# Fitting a minibinder to the helical face of LabA

A surface that mixes grease with charge asks two things of a binder: cover the nonpolar side chains, and leave the charged ones either a partner or access to water. LabA, the low amplitude and bright protein of Synechococcus elongatus, poses this problem on a helical face bordered by both acidic and basic residues.

Target sequence: MAFRPSRLAIFIDGNNMFYAQQKNGWFFDPRRVLNYFANRPEIELVNAYWYTGLKDPQDQRGFRDALVSLGYTVRTKMLKEFHDESNGNRYFQRANLDIEIVIDMFNTVEQYDEIVLFSGDGDFERAIELLRAKQTHITVVSTDGMIARELRNATDRYIDLNDIRSFIEKTERPEPFVSAPVIAPA

Starting binder, a 66-residue minibinder: KKLTREDMEEIIRILEDIARRSGREQGIESPDSIEGWETVEKMRTAFEKSPPDANISDILDWLRNN

Predicted structure:
């Protein structure tokens, strides 16, 4: 019998997943994520994307380099500095990478048969509904308490991060975090 | 599986909804909301200028790279 693996693309919403990991109190290892989803004879990994906002060009540099060495394509967007002119304070606004994720999903739709989306953001509901209409199998990874109801209802499969913790958790002692992207001006 | 022009119209609506939600959450004048709408307009312009038989995936790829 001729075997054709299912082609898989992974999309990791790094900003959303930072807060999910914070809520859960543990961090997943991006290498173990690839192994968990793609180290099988029936799967061919065709893309793995990581999306994150950067406070400055050096933000998360060591982490980004490690991701690239693992085979991730890292998409970044500089956070825009917000100045409160009334008192001279500086803030960083949240980068909107949801648009970039959706564009990458559809730009590459011919390359895959299924995706795994690491995000709980309800903004992806309509995108994954269209992908399902294009006969793409959708897995969403997030965590209870952060997963939008409409996104959970729209996906073919939902995985709570805590249910796969033993397979994907970092096994080292936690290091101090790279600074989180600013979600909103203070 | 190929994207149709109807699919591209739906994709544009999806991106509009994302930009609109950003405006509700952060304010319509926030840099995040402005950038979202700029991306939507860039995509709409590229789509409207494309020939009727253009490959939709090529339009999206151009947007990613520009």

Every structure and outcome here is computed, and none comes from measurement. Each step applies one or two swaps to the incumbent, the best design so far.

## Helix 1 and the edges of the site

Step 1 combines D17E and R21D. Binder Asp17 forms a salt bridge with target Arg126, and binder Arg21 forms one with target Asp123. Predicted binding after the swaps is on par with the incumbent's, so neither is kept. Glu17 finds no lasting partner, and Asp21 puts a negative charge beside target Asp123. These two bridges apparently contribute little, perhaps because water competes for the charges.

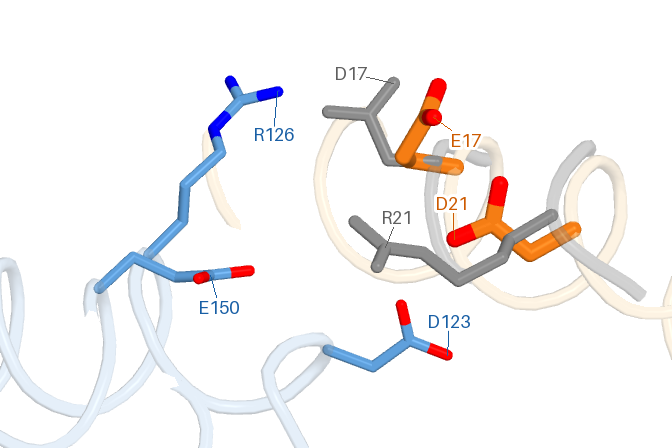
R21D and D17E near target Asp123 and Arg126, with old side chains in gray, new ones in orange and target residues in blue. In every panel, a dashed line is a polar contact in that particular model; some don't hold up in repeat predictions, and the text doesn't count them.

Step 2 pairs S22I with S57V. Binder Ser22 grazes target Asn96, while binder Ser57 skims target Phe106, Asn107 and Glu110. The variant keeps its predicted affinity, and the incumbent stays. Ile22 now rests against target Asn96 and Val57 against target Glu110, but contacts slip elsewhere, which may cancel any benefit.

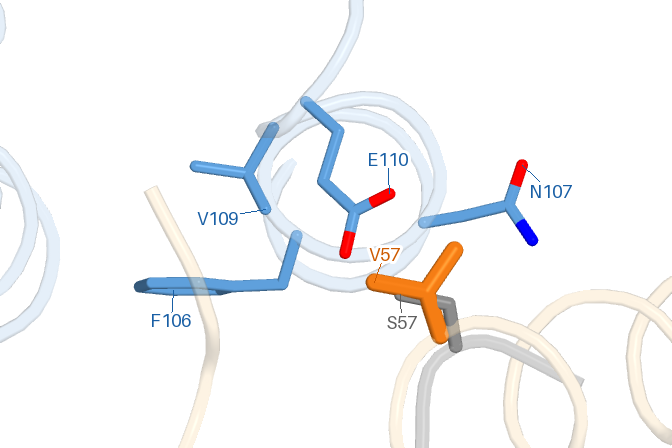
S57V beside target Phe106, Asn107, Val109 and Glu110.

Step 3 tries E10K and E35A. Binder Glu10 pairs with target Arg126 and touches Leu130, while binder Glu35 pairs with target Lys77 and Lys80. The computed result is no real change from the incumbent, which remains. Lys10 still touches target Leu130, but both positions lose their salt bridges. Either those bridges matter little or the swaps offset each other.

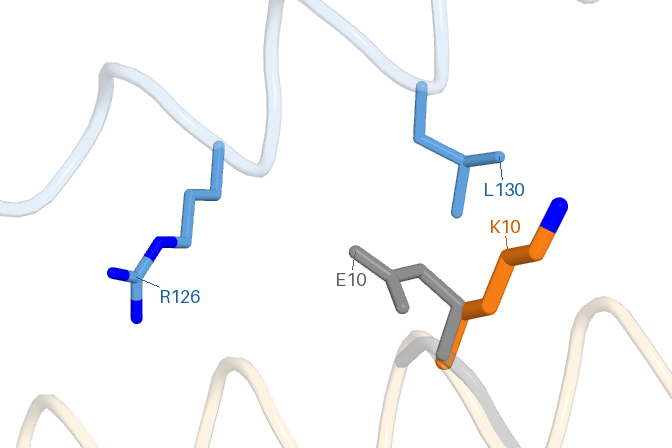
E10K with target Arg126 and Leu130.

## The binder's loops

Step 4 is A54V alone, at a binder loop position with no persistent hold on LabA. The swap makes predicted binding weaker and is dropped. Val54 does not engage the target either, so direct contacts offer no explanation. A branched side chain might disturb the loop leading into helix 3.

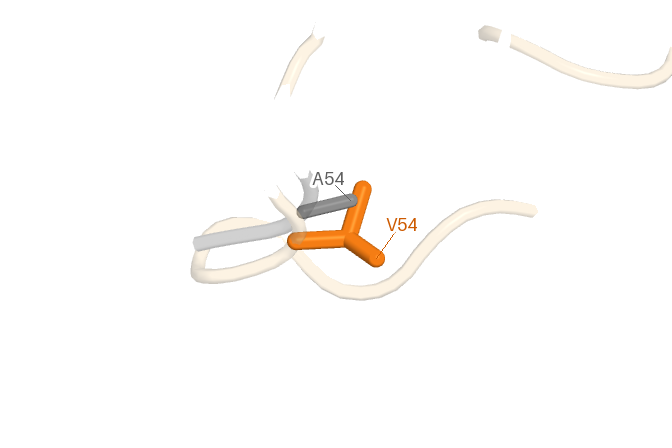
A54V, with no target residue near enough to draw.

Step 5 changes the N-terminus with K1L and K2Q. Binder Lys1 lies against target Val109 and Lys134, and hydrogen-bonds to Thr136 and the Tyr112 backbone. The backbone of binder Lys2 bonds to target Lys134. What the swaps do, basically, is leave modelled binding as it was, and they are set aside. Those hydrogen bonds disappear, while Leu1 settles against target Lys134 and Gln135, suggesting that this end tolerates more than one arrangement.

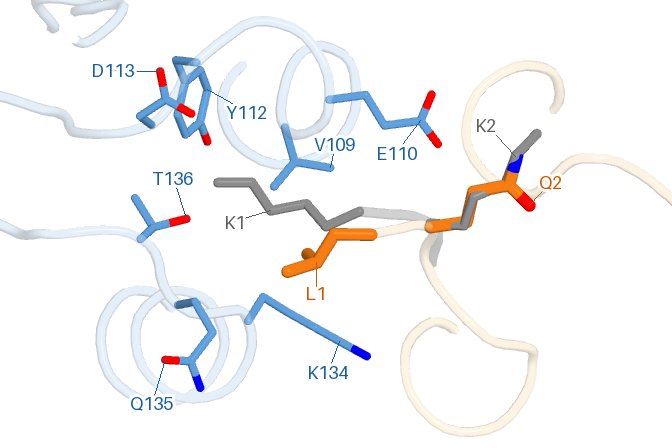
K1L and K2Q among target Val109, Glu110, Tyr112, Lys134, Gln135 and Thr136.

## Helix 1, helix 3 and the N-terminus

Step 6 brings D7Q and I18N. Binder Asp7 forms a salt bridge with target Lys134, and binder Ile18 nestles among target Asp98, Ile99 and Asp123. Placed in the incumbent, the pair shifts predicted binding unfavorably and is discarded. Gln7 hydrogen-bonds to target Lys134, and Asn18 bonds to target Asp98 and the Asp123 backbone but leaves Ile99. The new hydrogen bonds probably fail to repay the lost nonpolar contact and charge pair, though the two costs cannot be separated.

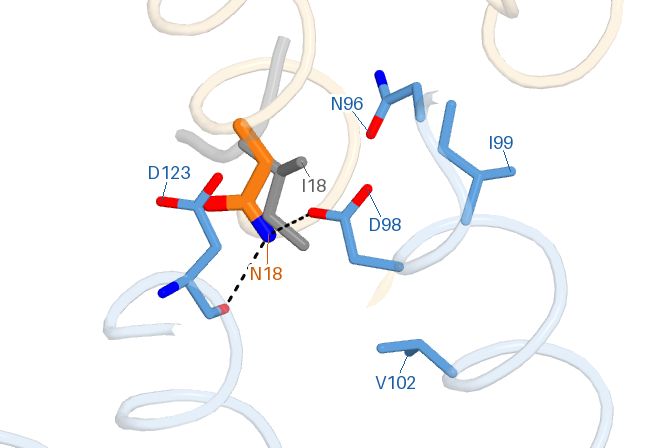
I18N amid target Asp98, Ile99, Val102 and Asp123.

Step 7 joins K2H with L63V. Binder Lys2 holds target Lys134 through its own backbone, and binder Leu63 only brushes target Ile103. Predicted binding after these swaps is better than the incumbent's, and both carry forward. His2 retains the backbone bond and adds a hydrogen bond to target Glu110, while Val63 remains marginal to the interface. The new bond is a plausible cause, but valine could also alter how helix 3 sits.

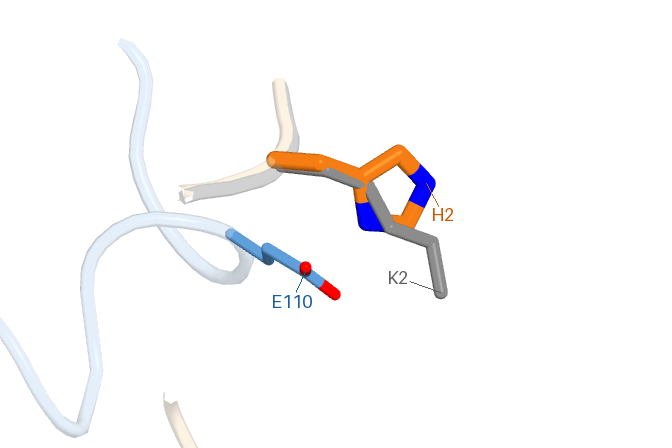
K2H next to target Glu110.

Step 8 tests R21K and R64L. Binder Arg21 pairs with target Asp123, and binder Arg64 pairs with target Asp104 despite the nearby positive charge of target Arg75. The variant loses predicted affinity and is not kept. Lys21 preserves its bridge, whereas Leu64 trades its charge pair for contact with target Ile103 and Asn107. That makes position 64 the likelier cause, although binder His2 also loses its bond to target Glu110.

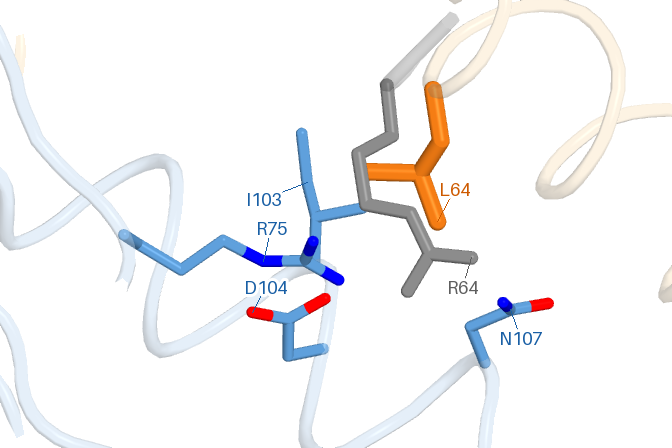
R64L with target Arg75, Ile103, Asp104 and Asn107.

Step 9 combines E10K with I59L. Binder Glu10 bridges to target Arg126 and touches Leu130, while binder Ile59 has no regular partner on LabA. The prediction is a regression from the incumbent, so both are dropped. Lys10 keeps only the contact with target Leu130, and Leu59 stays out of the interface. Since E10K is tolerated in step 3, the cost may involve I59L acting within the binder, or the different sequence background.

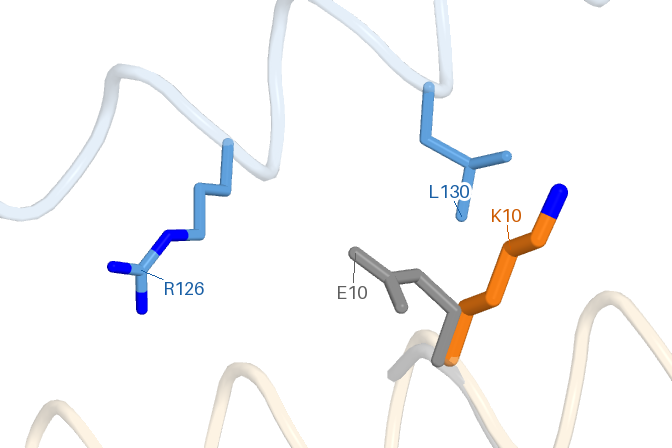
E10K alongside target Arg126 and Leu130.

## Around target Asn96 and Arg126

Step 10 puts S22I together with E35A. In this incumbent, binder Ser22 makes no consistent contact and binder Glu35 merely grazes target Lys77. The pair makes predicted binding stronger, giving a new incumbent. Ile22 leans on target Asn96, Ala35 sits lightly by target Lys77 and Leu79, and binder Pro31 shifts onto target Leu79 and Phe82. Binder Arg21 also gains a bridge to target Asp98. This edge may simply seat better. Neither swap brings a gain with its earlier partner, so the credit belongs to the combination.

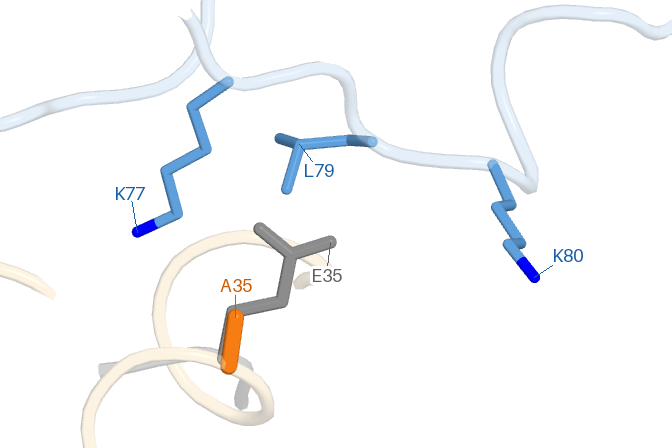
E35A near target Lys77, Leu79 and Lys80.

Step 11 is R13E alone. Binder Arg13 sits close to target Arg126, positive beside positive. In essence, the reversal leaves computed binding as it was, and Arg13 stays. Glu13 does form a salt bridge with target Arg126, but as in step 1, pairing with this arginine seems to be worth little.

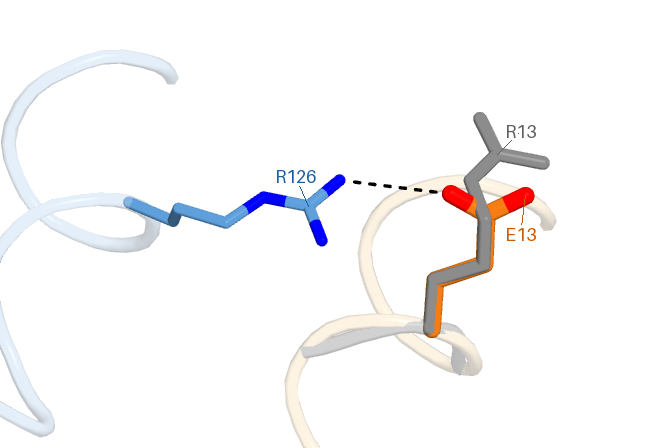
R13E beside target Arg126.

## Around target Ile99 and Ile103

Step 12 couples E10K with L15S. Binder Glu10 still meets target Arg126 and Leu130, and binder Leu15 covers target Ile99, Val102 and Ile103. Placed in the incumbent, the swaps leave predicted binding where it was and are not adopted. Lys10 loses the bridge and Ser15 touches only target Ile99, but binder Ile14 gains target Val102 and Ala127, which may compensate.

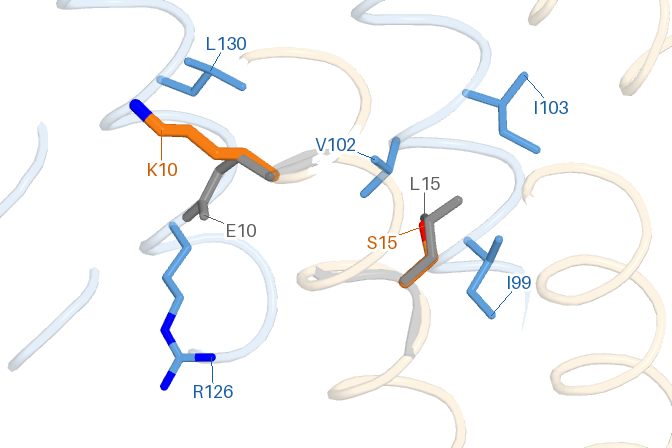
L15S and E10K with target Ile99, Val102, Ile103, Arg126 and Leu130.

Step 13 tries M43L and R64Y. Binder Met43 touches target Ile103, while binder Arg64 lies along target Glu100, Ile103 and Asp104, forming a salt bridge with the aspartate. Modelled binding afterward is worse than the incumbent's, and the pair is rejected. Leu43 loses its hold on the target. Tyr64 keeps those neighbors and makes hydrogen bonds, but cannot supply a positive charge. The loss of methionine's reach, the salt bridge or both could be responsible.

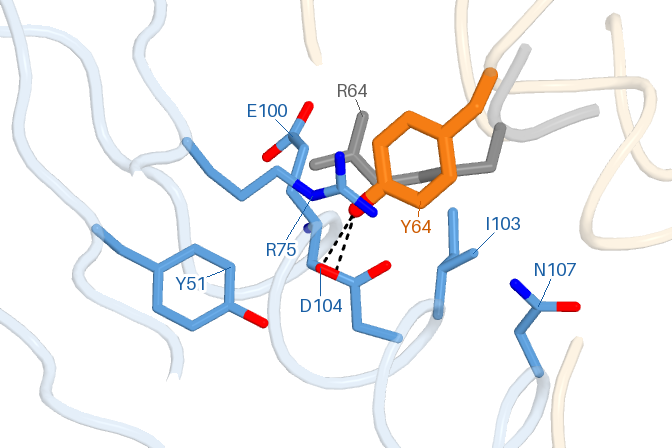
R64Y among target Arg75, Glu100, Ile103 and Asp104.

Step 14 applies L15S alone, replacing the binder leucine that spans target Ile99, Val102 and Ile103. The variant gains slightly in predicted affinity and becomes the incumbent. Again Ser15 retains target Ile99 while binder Ile14 picks up target Val102 and Ala127, so a smaller residue may let helix 1 settle differently. Comparison with step 12 hints that E10K carries a small cost.

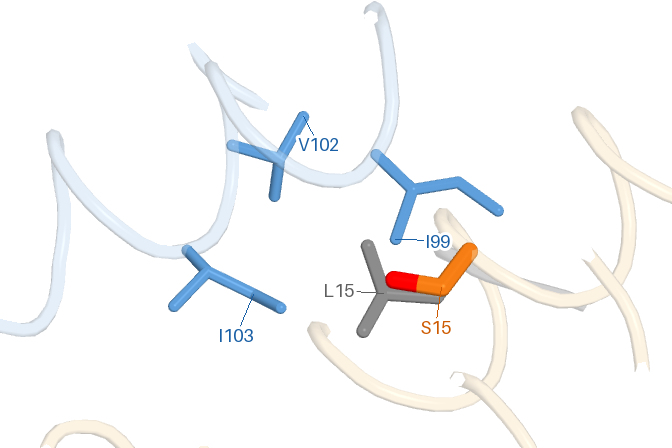
L15S facing target Ile99, Val102 and Ile103.

## The whole interface

The best design overall carries K2H, L15S, S22I, E35A and L63V. It is predicted to bind far better than the start, and its interface is modelled with confidence.

Final sequence: KHLTREDMEEIIRISEDIARRIGREQGIESPDSIAGWETVEKMRTAFEKSPPDANISDILDWVRNN

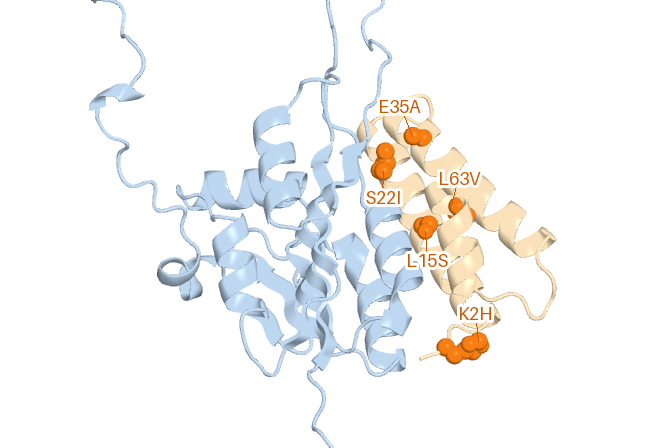
The final complex, with LabA in pale blue, the binder in pale orange and side chains that differ from the start as orange spheres.

The predictions favor a nonpolar center. Binder Leu3, Ile11 and Leu60 gather around target Phe106, binder Ile14 covers target Val102 and Ala127, binder Ile18 meets target Ile99, and binder Met43 reaches target Ile103. Of these, only Ile18 and Met43 are swapped, each in a pair that weakens predicted binding. More bulk is not always preferred, since serine narrowly beats leucine at binder position 15.

At the edges, the models favor binder Ile22 together with a small Ala35, and His2 together with Val63, although the histidine's bond to target Glu110 is absent from the final model. They also favor keeping binder Arg64 opposite target Asp104, and Asp7 opposite target Lys134, on the evidence of paired swaps. Charge at binder positions 13, 17 and 21 appears more negotiable.

The changes to avoid, by these predictions, are valine at binder position 54 and, less certainly, a polar residue at 18, an uncharged one at 64, leucine at 43 or 59, and lysine at 10.